Student: What is the starting design, and how does it sit on its target?

Tutor: It is a nanobody modelled against a ProQ/FINO family protein from Thiothrix, possibly just one domain of it. The structures and effects we discuss come from prediction, with no binding measurements behind them.

Target: MNGFNVWLNFQPLALGIDKDLFKLVNDEQFPGGSKKVVQKVLKMHTRHGRYLAALVQGGERYQLEGVINGVVSEPERLWAAEKIKARQ

Starting binder: QVQLQESGGGLVQAGGSLRLSCAASGSISSYEFMTWYRQAPGKQREWVATMDYFGGTGYASSVEGRFTLSRDNAKNTVYLQMNSLKPEDTAVYYCNLVDSYGSYWGQGTQVTVSS

Predicted structure:
Amino acid sequence: MNGFNVWLNFQPLALGIDKDLFKLVNDEQFPGGSKKVVQKVLKMHTRHGRYLAALVQGGERYQLEGVINGVVSEPERLWAAEKIKARQ
Amino acid sequence: QVQLQESGGGLVQAGGSLRLSCAASGSISSYEFMTWYRQAPGKQREWVATMDYFGGTGYASSVEGRFTLSRDNAKNTVYLQMNSLKPEDTAVYYCNLVDSYGSYWGQGTQVTVSS
């Protein structure tokens, strides 16, 4: 995770990114690695205020390597706005 | 490839309740969004509610407090519990999933709320 600017800068992640993260963990550190760990890390990251703000702003979604893959849709922007509002 | 099937629509009196289901065939990623839209005759499609895999929900102001999303990941199914229904809620309700390959839509389920 530490080597990926998209992640470090809280840019909108490509949909399905959990599959890429799971593959990375399995290949490098934990053969048969825990799906729950990947899901927990992704949940924590995508609930961060900077990430929610990035979703509200919209724009492109990125794979970890920086390749554009998708856009933040209006429902996702609205969802993120509601999550920010609920924190206040 | 994902296919979506909505169910649970019907005719109900104002003040009543319905539960809609959106069942997905195939594997759903943990980082994907499931959205309900609705469309009344002669009107543009309207966002109703969105849920991510981790259970985070967002609602349009017109339905907030009355509609509740939930998810059964073992069944690949998202539910929309609709309470305190009003005639204004009459529409075809559509389930939508977006993933890295595209956007998937169900066929819709009719909800009719009589006064």
């Amino acid at each position: 995770m530490n080597g990926f600017n998209v992640w470090l800068n809280f840019q909108p992640l490509a949909l399905g990114i959990d599959k890429d993260l799971f593959k990375l963990v399995n290949d490098e550190q934990f053969p048969g690695g825990s799906k729950k760990v990947v899901q927990k890390v992704l949940k924590m990251h995508t609930r961060h205020g900077r990430y929610l703000a990035a979703l509200v702003q919209g724009g492109e979604r990125y794979q970890l390597e920086g390749v554009i893959n998708g856009v933040v849709s209006e429902p996702e922007r609205l969802w993120a706005a509601e999550k920010i509002k609920a924190r206040q | 490839q994902v296919q979506l099937q909505e169910s649970g629509g019907g005719l109900v009196q104002a003040g009543g309740s319905l539960r809609l289901s959106c069942a997905a065939s195939g594997s759903i990623s943990s980082y994907e969004f499931m959205t309900w839209y609705r469309q009344a005759p002669g009107k543009q499609r309207e966002w109703v509610a969105t849920m991510d895999y981790f259970g985070g929900t967002g609602y349009a102001s017109s339905v907030e407090g009355r509609f509740t999303l939930s998810r059964d990941n073992a069944k690949n199914t998202v539910y929309l519990q609709m309470n305190s229904l009003k005639p204004e809620d009459t529409a075809v309700y559509y389930c939508n999933l977006v993933d890295s390959y595209g956007s998937y839509w169900g066929q819709g389920t009719q909800v009719t709320v009589s006064s």

Numbering runs sequentially along each chain, not by an antibody scheme. The binder's F33, T35, Y37, W47 and T50 cover a target helix bearing P75, E76, L78 and W79. In CDR2, D52 forms a salt bridge with target R47, and F54 lies against target Q39, L42, K43 and R47. The binder's Y31, V98 and S100 meet the target's loop residue L15. Each round mutates the parent, meaning the best binder so far.

Student: What is your verdict on S30->N, T57->Y and D99->M: a help, a hindrance, or neither?

Tutor: A large predicted hindrance. These CDR1, CDR2 and CDR3 positions only graze the target, at D18, at W79 and K83, and at L15 respectively. Yet the variant has no reliable pose, and such faint contacts don't explain why.

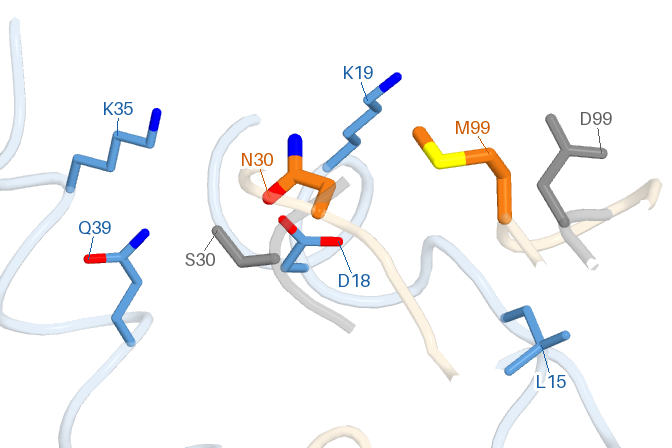
S30->N and D99->M overlaid on the parent's pose near target L15 and D18, with old side chains gray, new ones orange and target residues blue, as in all close-ups. These views use one predicted model apiece and draw its polar contacts as dashes; some don't hold up in repeat predictions, and the text doesn't count them.

Student: Should S27->L, Y53->F and S100->L be avoided?

Tutor: As a set, yes; predicted binding drops. In the parent, S27 has no lasting contact, Y53 brushes target Q39, and S100 rests on target L15. All three replacements are greasier, but with no dependable pose, none can be singled out.

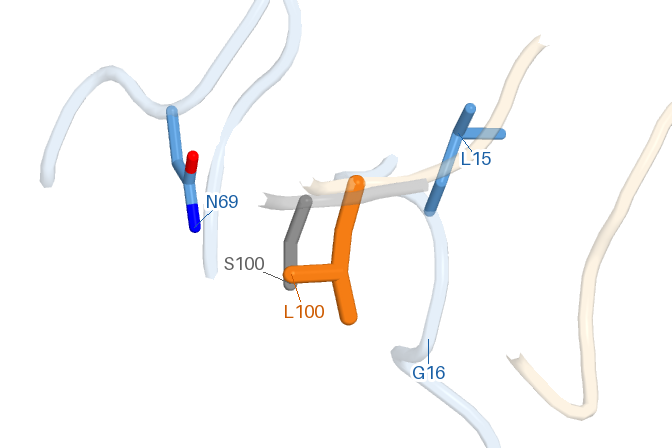
S100->L near target L15, G16 and N69.

Student: G56->D, V98->I and S100->L: good idea or bad idea?

Tutor: Good idea; predicted affinity rises, and this becomes the parent. D56 retains glycine's backbone hydrogen bond to target W79 and adds a salt bridge, putting a second carboxylate on target R47. L100 offers target L15 a hydrophobic partner, while I98 touches it only lightly. The binder's T57 also gains a backbone hydrogen bond to target K83. The new bridge is a plausible cause, though the three mutations share the credit.

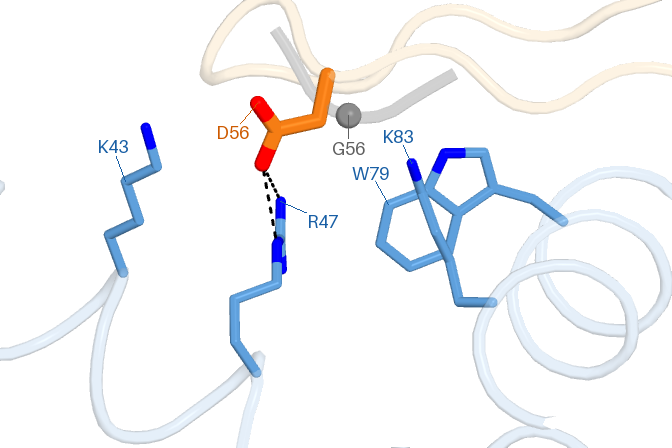
G56->D beside target R47 and W79.

Student: Would the binder bind better or worse after F33->V, D52->Y and D56->L?

Tutor: Far worse, by prediction, and no convincing pose emerges. Both acids that pair with target R47 disappear, along with the ring lying on target E76. Leaving that arginine without partners probably hurts, but the smaller residue at 33 may too.

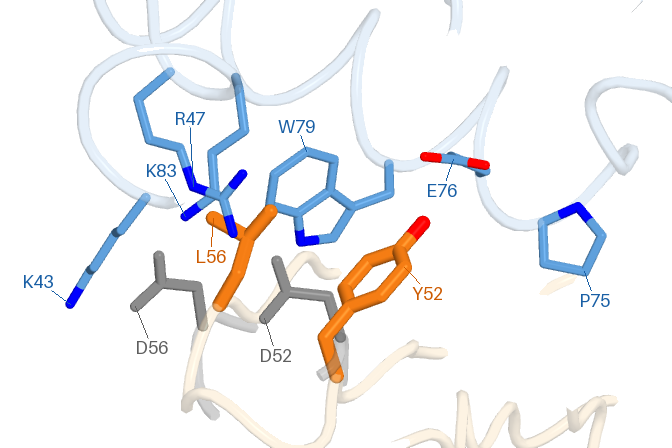
D52->Y and D56->L overlaid on the parent's pose near target R47 and W79.

Student: S30->R, T35->V and F54->W: keep or toss?

Tutor: Keep; modelled binding improves, so we have a new parent. W54 still lies on target L42 and K43 and adds a hydrogen bond to Q39, something phenylalanine's ring cannot donate. V35 covers target P75 as threonine does, with a methyl replacing the hydroxyl. R30 makes no lasting contact, where serine grazes target K19. The binder's T50 also gains a hydrogen bond to the backbone of target P75. Tryptophan looks like a contributor, but it isn't isolated here.

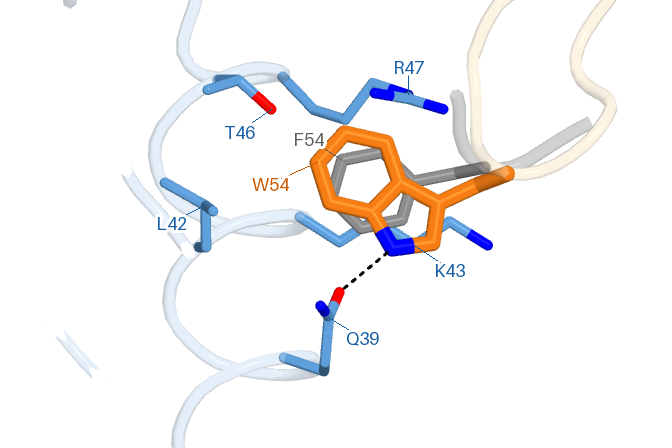
F54->W among target Q39, L42 and K43.

Student: Do D52->P, T57->D and G58->R help, hinder, or neither?

Tutor: They hinder badly in the prediction, leaving no trustworthy pose. Proline removes a salt bridge to target R47 and restricts the CDR2 backbone. The other two alter the stretch where T57 bonds to target K83 and G58 skims target W79 and E82. Any of them could be responsible.

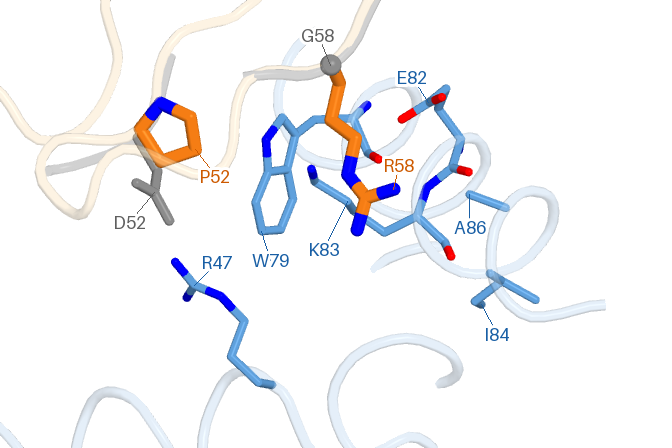
G58->R and D52->P overlaid on the parent's pose near target R47, W79 and E82.

Student: Is T50->Y one to avoid?

Tutor: Yes, computed binding falls sharply, with no credible pose. This small CDR2 threonine bonds to the backbone of target P75 while nestling against W79. I infer that tyrosine is too bulky for that space and cannot put its hydroxyl in the same spot.

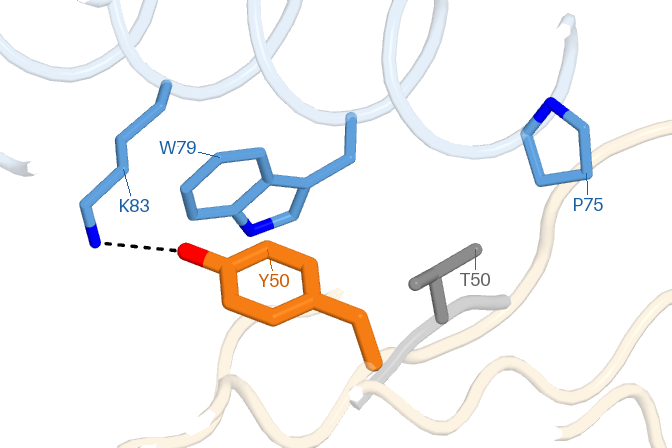
T50->Y near target P75 and W79.

Student: Is Y59->V a good idea or a bad one?

Tutor: Neither, really; predicted binding holds steady, and the parent stays. Either side chain only brushes target E82, so this CDR2 ring seems dispensable. The binder's Y53 settles onto target Q39, without evident benefit.

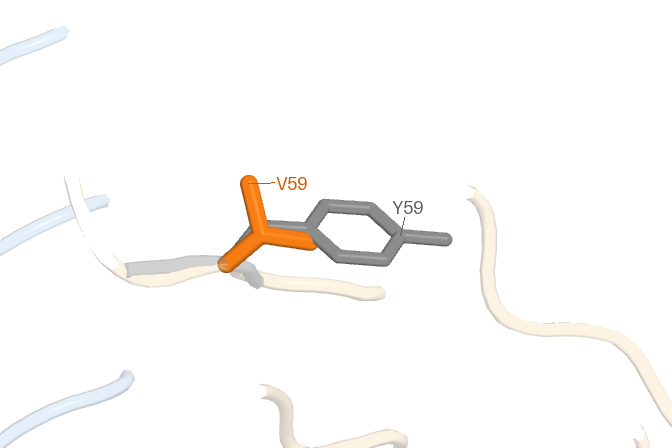
Y59->V, with no target residue close enough to be drawn.

Student: Better or worse after W54->R?

Tutor: Much worse, as modelled, and no pose is reliable. Tryptophan bonds to target Q39 and covers L42 and K43. Arginine can donate hydrogen bonds too, but it lacks the broad aromatic face and brings positive charge near target K43 and R47, a likely mismatch.

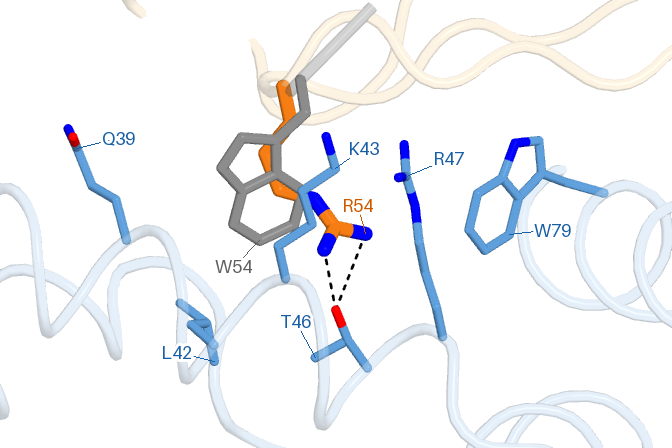
W54->R near target Q39, L42, K43 and R47.

Student: Keep or toss D56->N?

Tutor: Toss; predicted binding worsens greatly. Asparagine is nearly the same shape but neutral. It loses the salt bridge to target R47 and the backbone bond to W79, bonding to T46 instead. The binder shifts, and its V35 and W47 leave target P75. The starting glycine holds the pose without a charge, so my reading is that a side chain here is worth having when it can pair with R47.

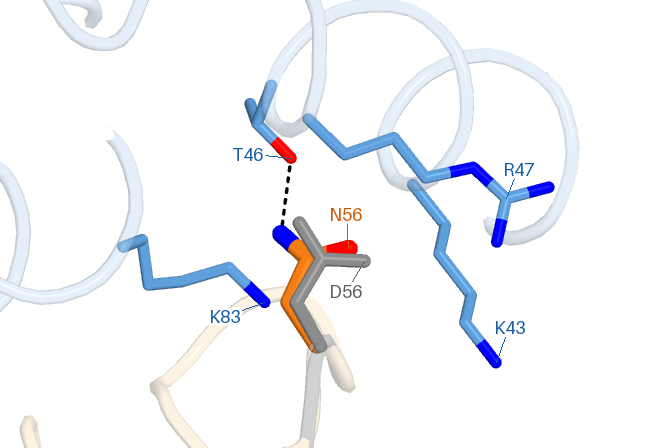
D56->N near target T46 and R47, with the old binder overlaid on the new pose.

Student: What is the verdict on F33->L, D52->N and I98->V?

Tutor: A hindrance, according to the prediction. N52 still touches target W79 but has no salt bridge to R47. L33 moves from target E76 to P75 and W79, and V98 also rests on P75. In this shifted pose, the binder's V35 and W47 lose that proline, and its Y37 loses a hydrogen bond to target E74. The missing charge is one suspect.

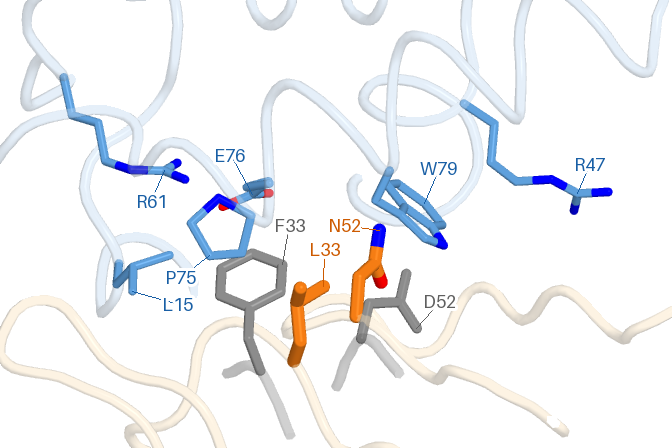
F33->L and D52->N near target R47, P75, E76 and W79.

Student: Should we steer clear of Y53->N, T57->N and G58->H?

Tutor: Together, yes; expected binding drops steeply. These CDR2 positions all lose steady contact, including T57's backbone bond to target K83. The pose moves, breaking the bonds from the binder's T50 to target P75 and from W54 to target Q39. Perhaps these residues shape the loop for their neighbours.

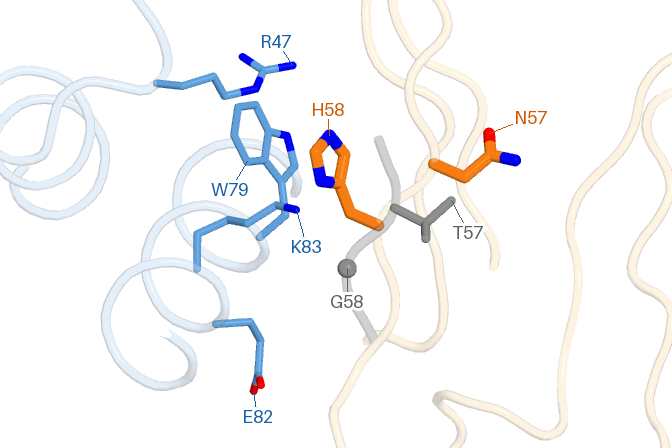
G58->H and T57->N near target W79, E82 and K83.

Student: R30->D, F33->Y and T50->S: good idea or bad?

Tutor: Bad idea; predicted binding plunges and no firm pose remains. The charge reverses at a position without steady contact, the ring on target E76 gains a hydroxyl, and position 50 loses a methyl beside target W79. Those last two look mild but sit centrally, where a small misfit could matter. The blame can't be divided.

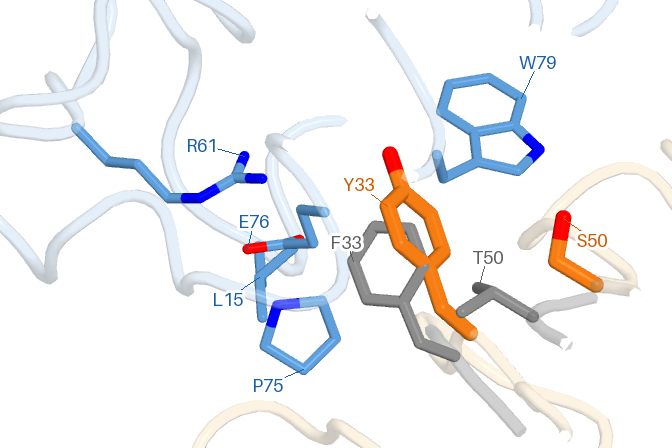
F33->Y and T50->S near target P75, E76 and W79.

Student: With R30->Y, F33->M and T57->Y, would the nanobody hold its target more tightly or less?

Tutor: Far less tightly, the prediction says. Y30 does find target D18 and Q39, and M33 touches target L15 as well as E76. But Y57 loses the backbone bond to target K83, and the binder shifts, pulling V35 off target P75 and Y37 off target E74. New contacts at the edge apparently don't repay losses along that helix.

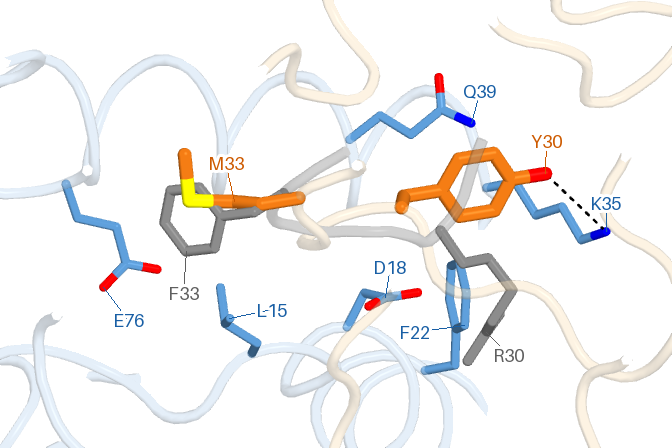
R30->Y and F33->M near target L15, D18, Q39 and E76, with the old binder overlaid on the new pose.

Student: D52->S: keep or toss?

Tutor: Toss; computed binding is far weaker, with no dependable pose. Aspartate bridges to target R47 and lies against W79, whereas serine is shorter and uncharged. This lone mutation suggests that the binder's D56 cannot stand in for D52, and it fits the losses seen when tyrosine, proline or asparagine occupies 52.

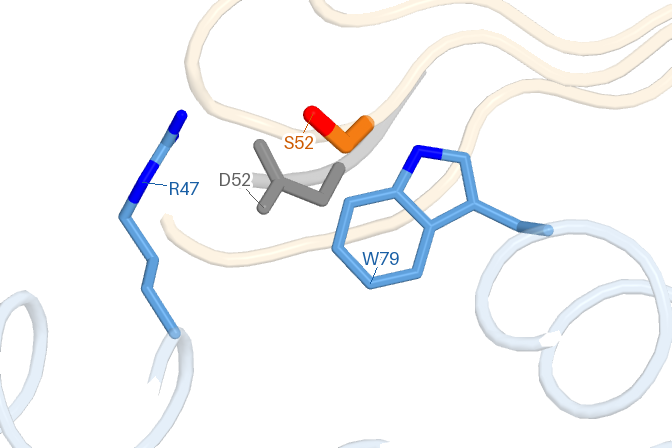
D52->S beside target R47 and W79.

Student: Is F33->W a help, a hindrance, or neither?

Tutor: A predicted help, and it becomes the parent. Phenylalanine simply rests on target E76. Tryptophan keeps that contact, adds a hydrogen bond to it and reaches target W79. A larger ring carrying an NH donor seems well suited to an acid next to an aromatic. The binder's E32 and L100 also engage target G16, and its Y53 meets target Q39.

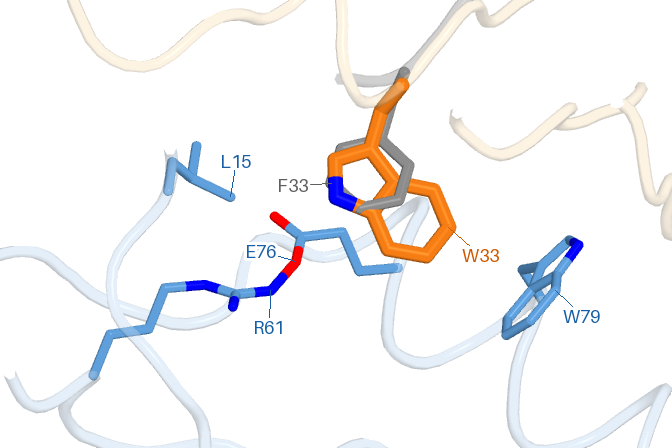
F33->W beside target E76 and W79.

Student: Should W33->F, W54->F and L100->S be avoided?

Tutor: Yes, modelled binding drops. Each restores a starting residue. F33 retains only its packing on target E76, F54 only target K43, and S100 only target L15, where leucine also reaches G16 and K19. Both tryptophan hydrogen bonds go. That agrees with the previous round for position 33, but doesn't separate the effects at 54 and 100.

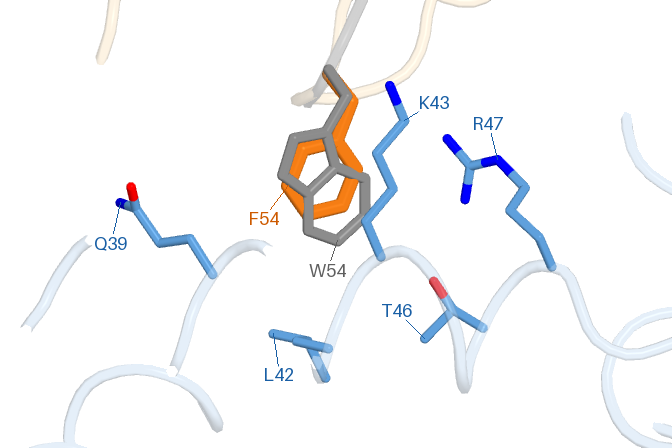
W54->F near target Q39, L42 and K43.

Student: Good idea or bad: Y59->F?

Tutor: Neither; predicted binding is about the same, so the parent is unchanged. With or without the hydroxyl, the residue just skims target E82. As with valine, there seems little contact here to gain or lose.

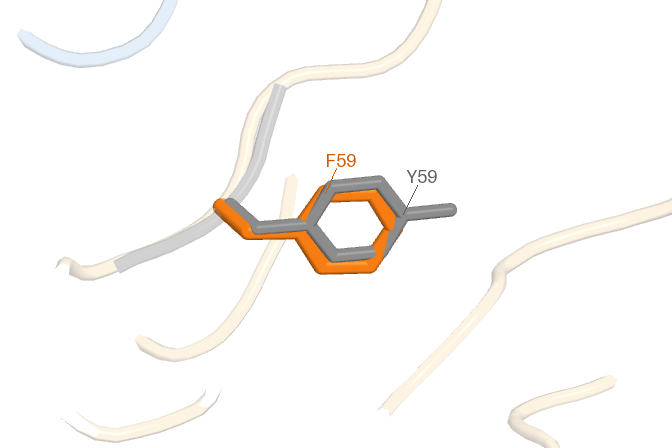
Y59->F, with no target residue near enough to be drawn.

Student: Would the binder bind better or worse after W33->Q?

Tutor: Far worse, by prediction. Glutamine still bonds to target E76 and adds a bond to S73, but it loses W79. The binder's Y53 and W54 also lose their contacts with target Q39. Since phenylalanine serves without any hydrogen bond, I infer that aromatic bulk matters more here than polar contacts alone.

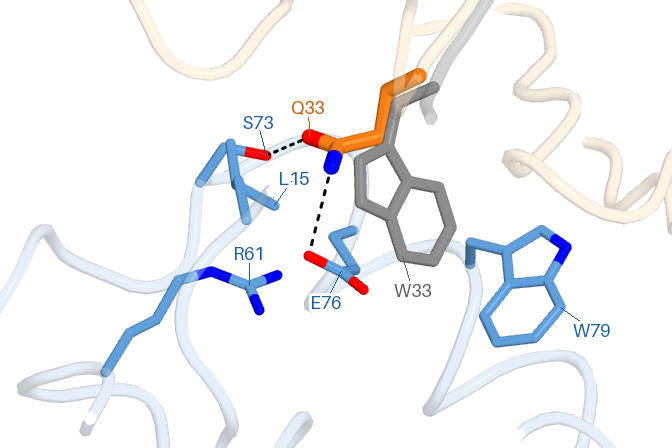
W33->Q near target S73, E76 and W79.

Student: Which design comes out best overall?

Tutor: The parent made by F33->W, which is predicted to bind far better than the start, with a confidently modelled interface. It also carries S30->R, T35->V, F54->W, G56->D, V98->I and S100->L.

Final binder: QVQLQESGGGLVQAGGSLRLSCAASGSISRYEWMVWYRQAPGKQREWVATMDYWGDTGYASSVEGRFTLSRDNAKNTVYLQMNSLKPEDTAVYYCNLIDLYGSYWGQGTQVTVSS

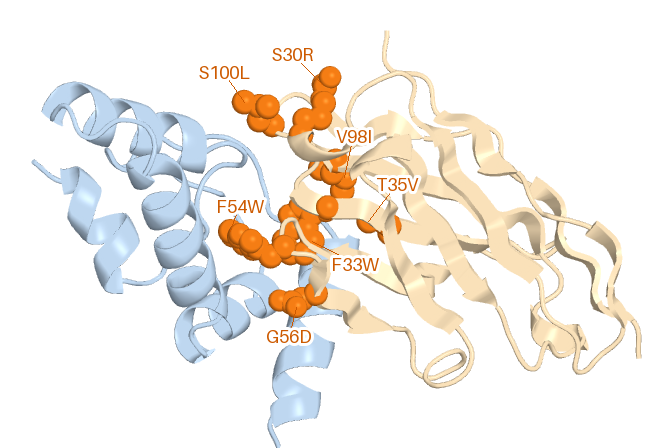
The whole final complex, with the target pale blue, the binder pale orange and side chains that differ from the start as orange spheres.

Student: So what does this target want from a binder?

Tutor: The predictions favor aspartates at binder positions 52 and 56, both paired with target R47. They favor tryptophan at 33, against target E76 and W79, and a large aromatic at 54, with tryptophan spanning target Q39, L42 and K43. Small T50 fits by target P75 and W79, while V35, Y37 and W47 hold the same helix. L100 covers the loop at target L15, though its own contribution is never isolated. Position 59 tolerates both valine and phenylalanine.

They disfavor neutralizing either aspartate, arginine at 54, tyrosine at 50 and glutamine at 33. Every combination that alters T57 also fares badly, so be cautious there, and distrust new edge contacts that pull the binder off target P75.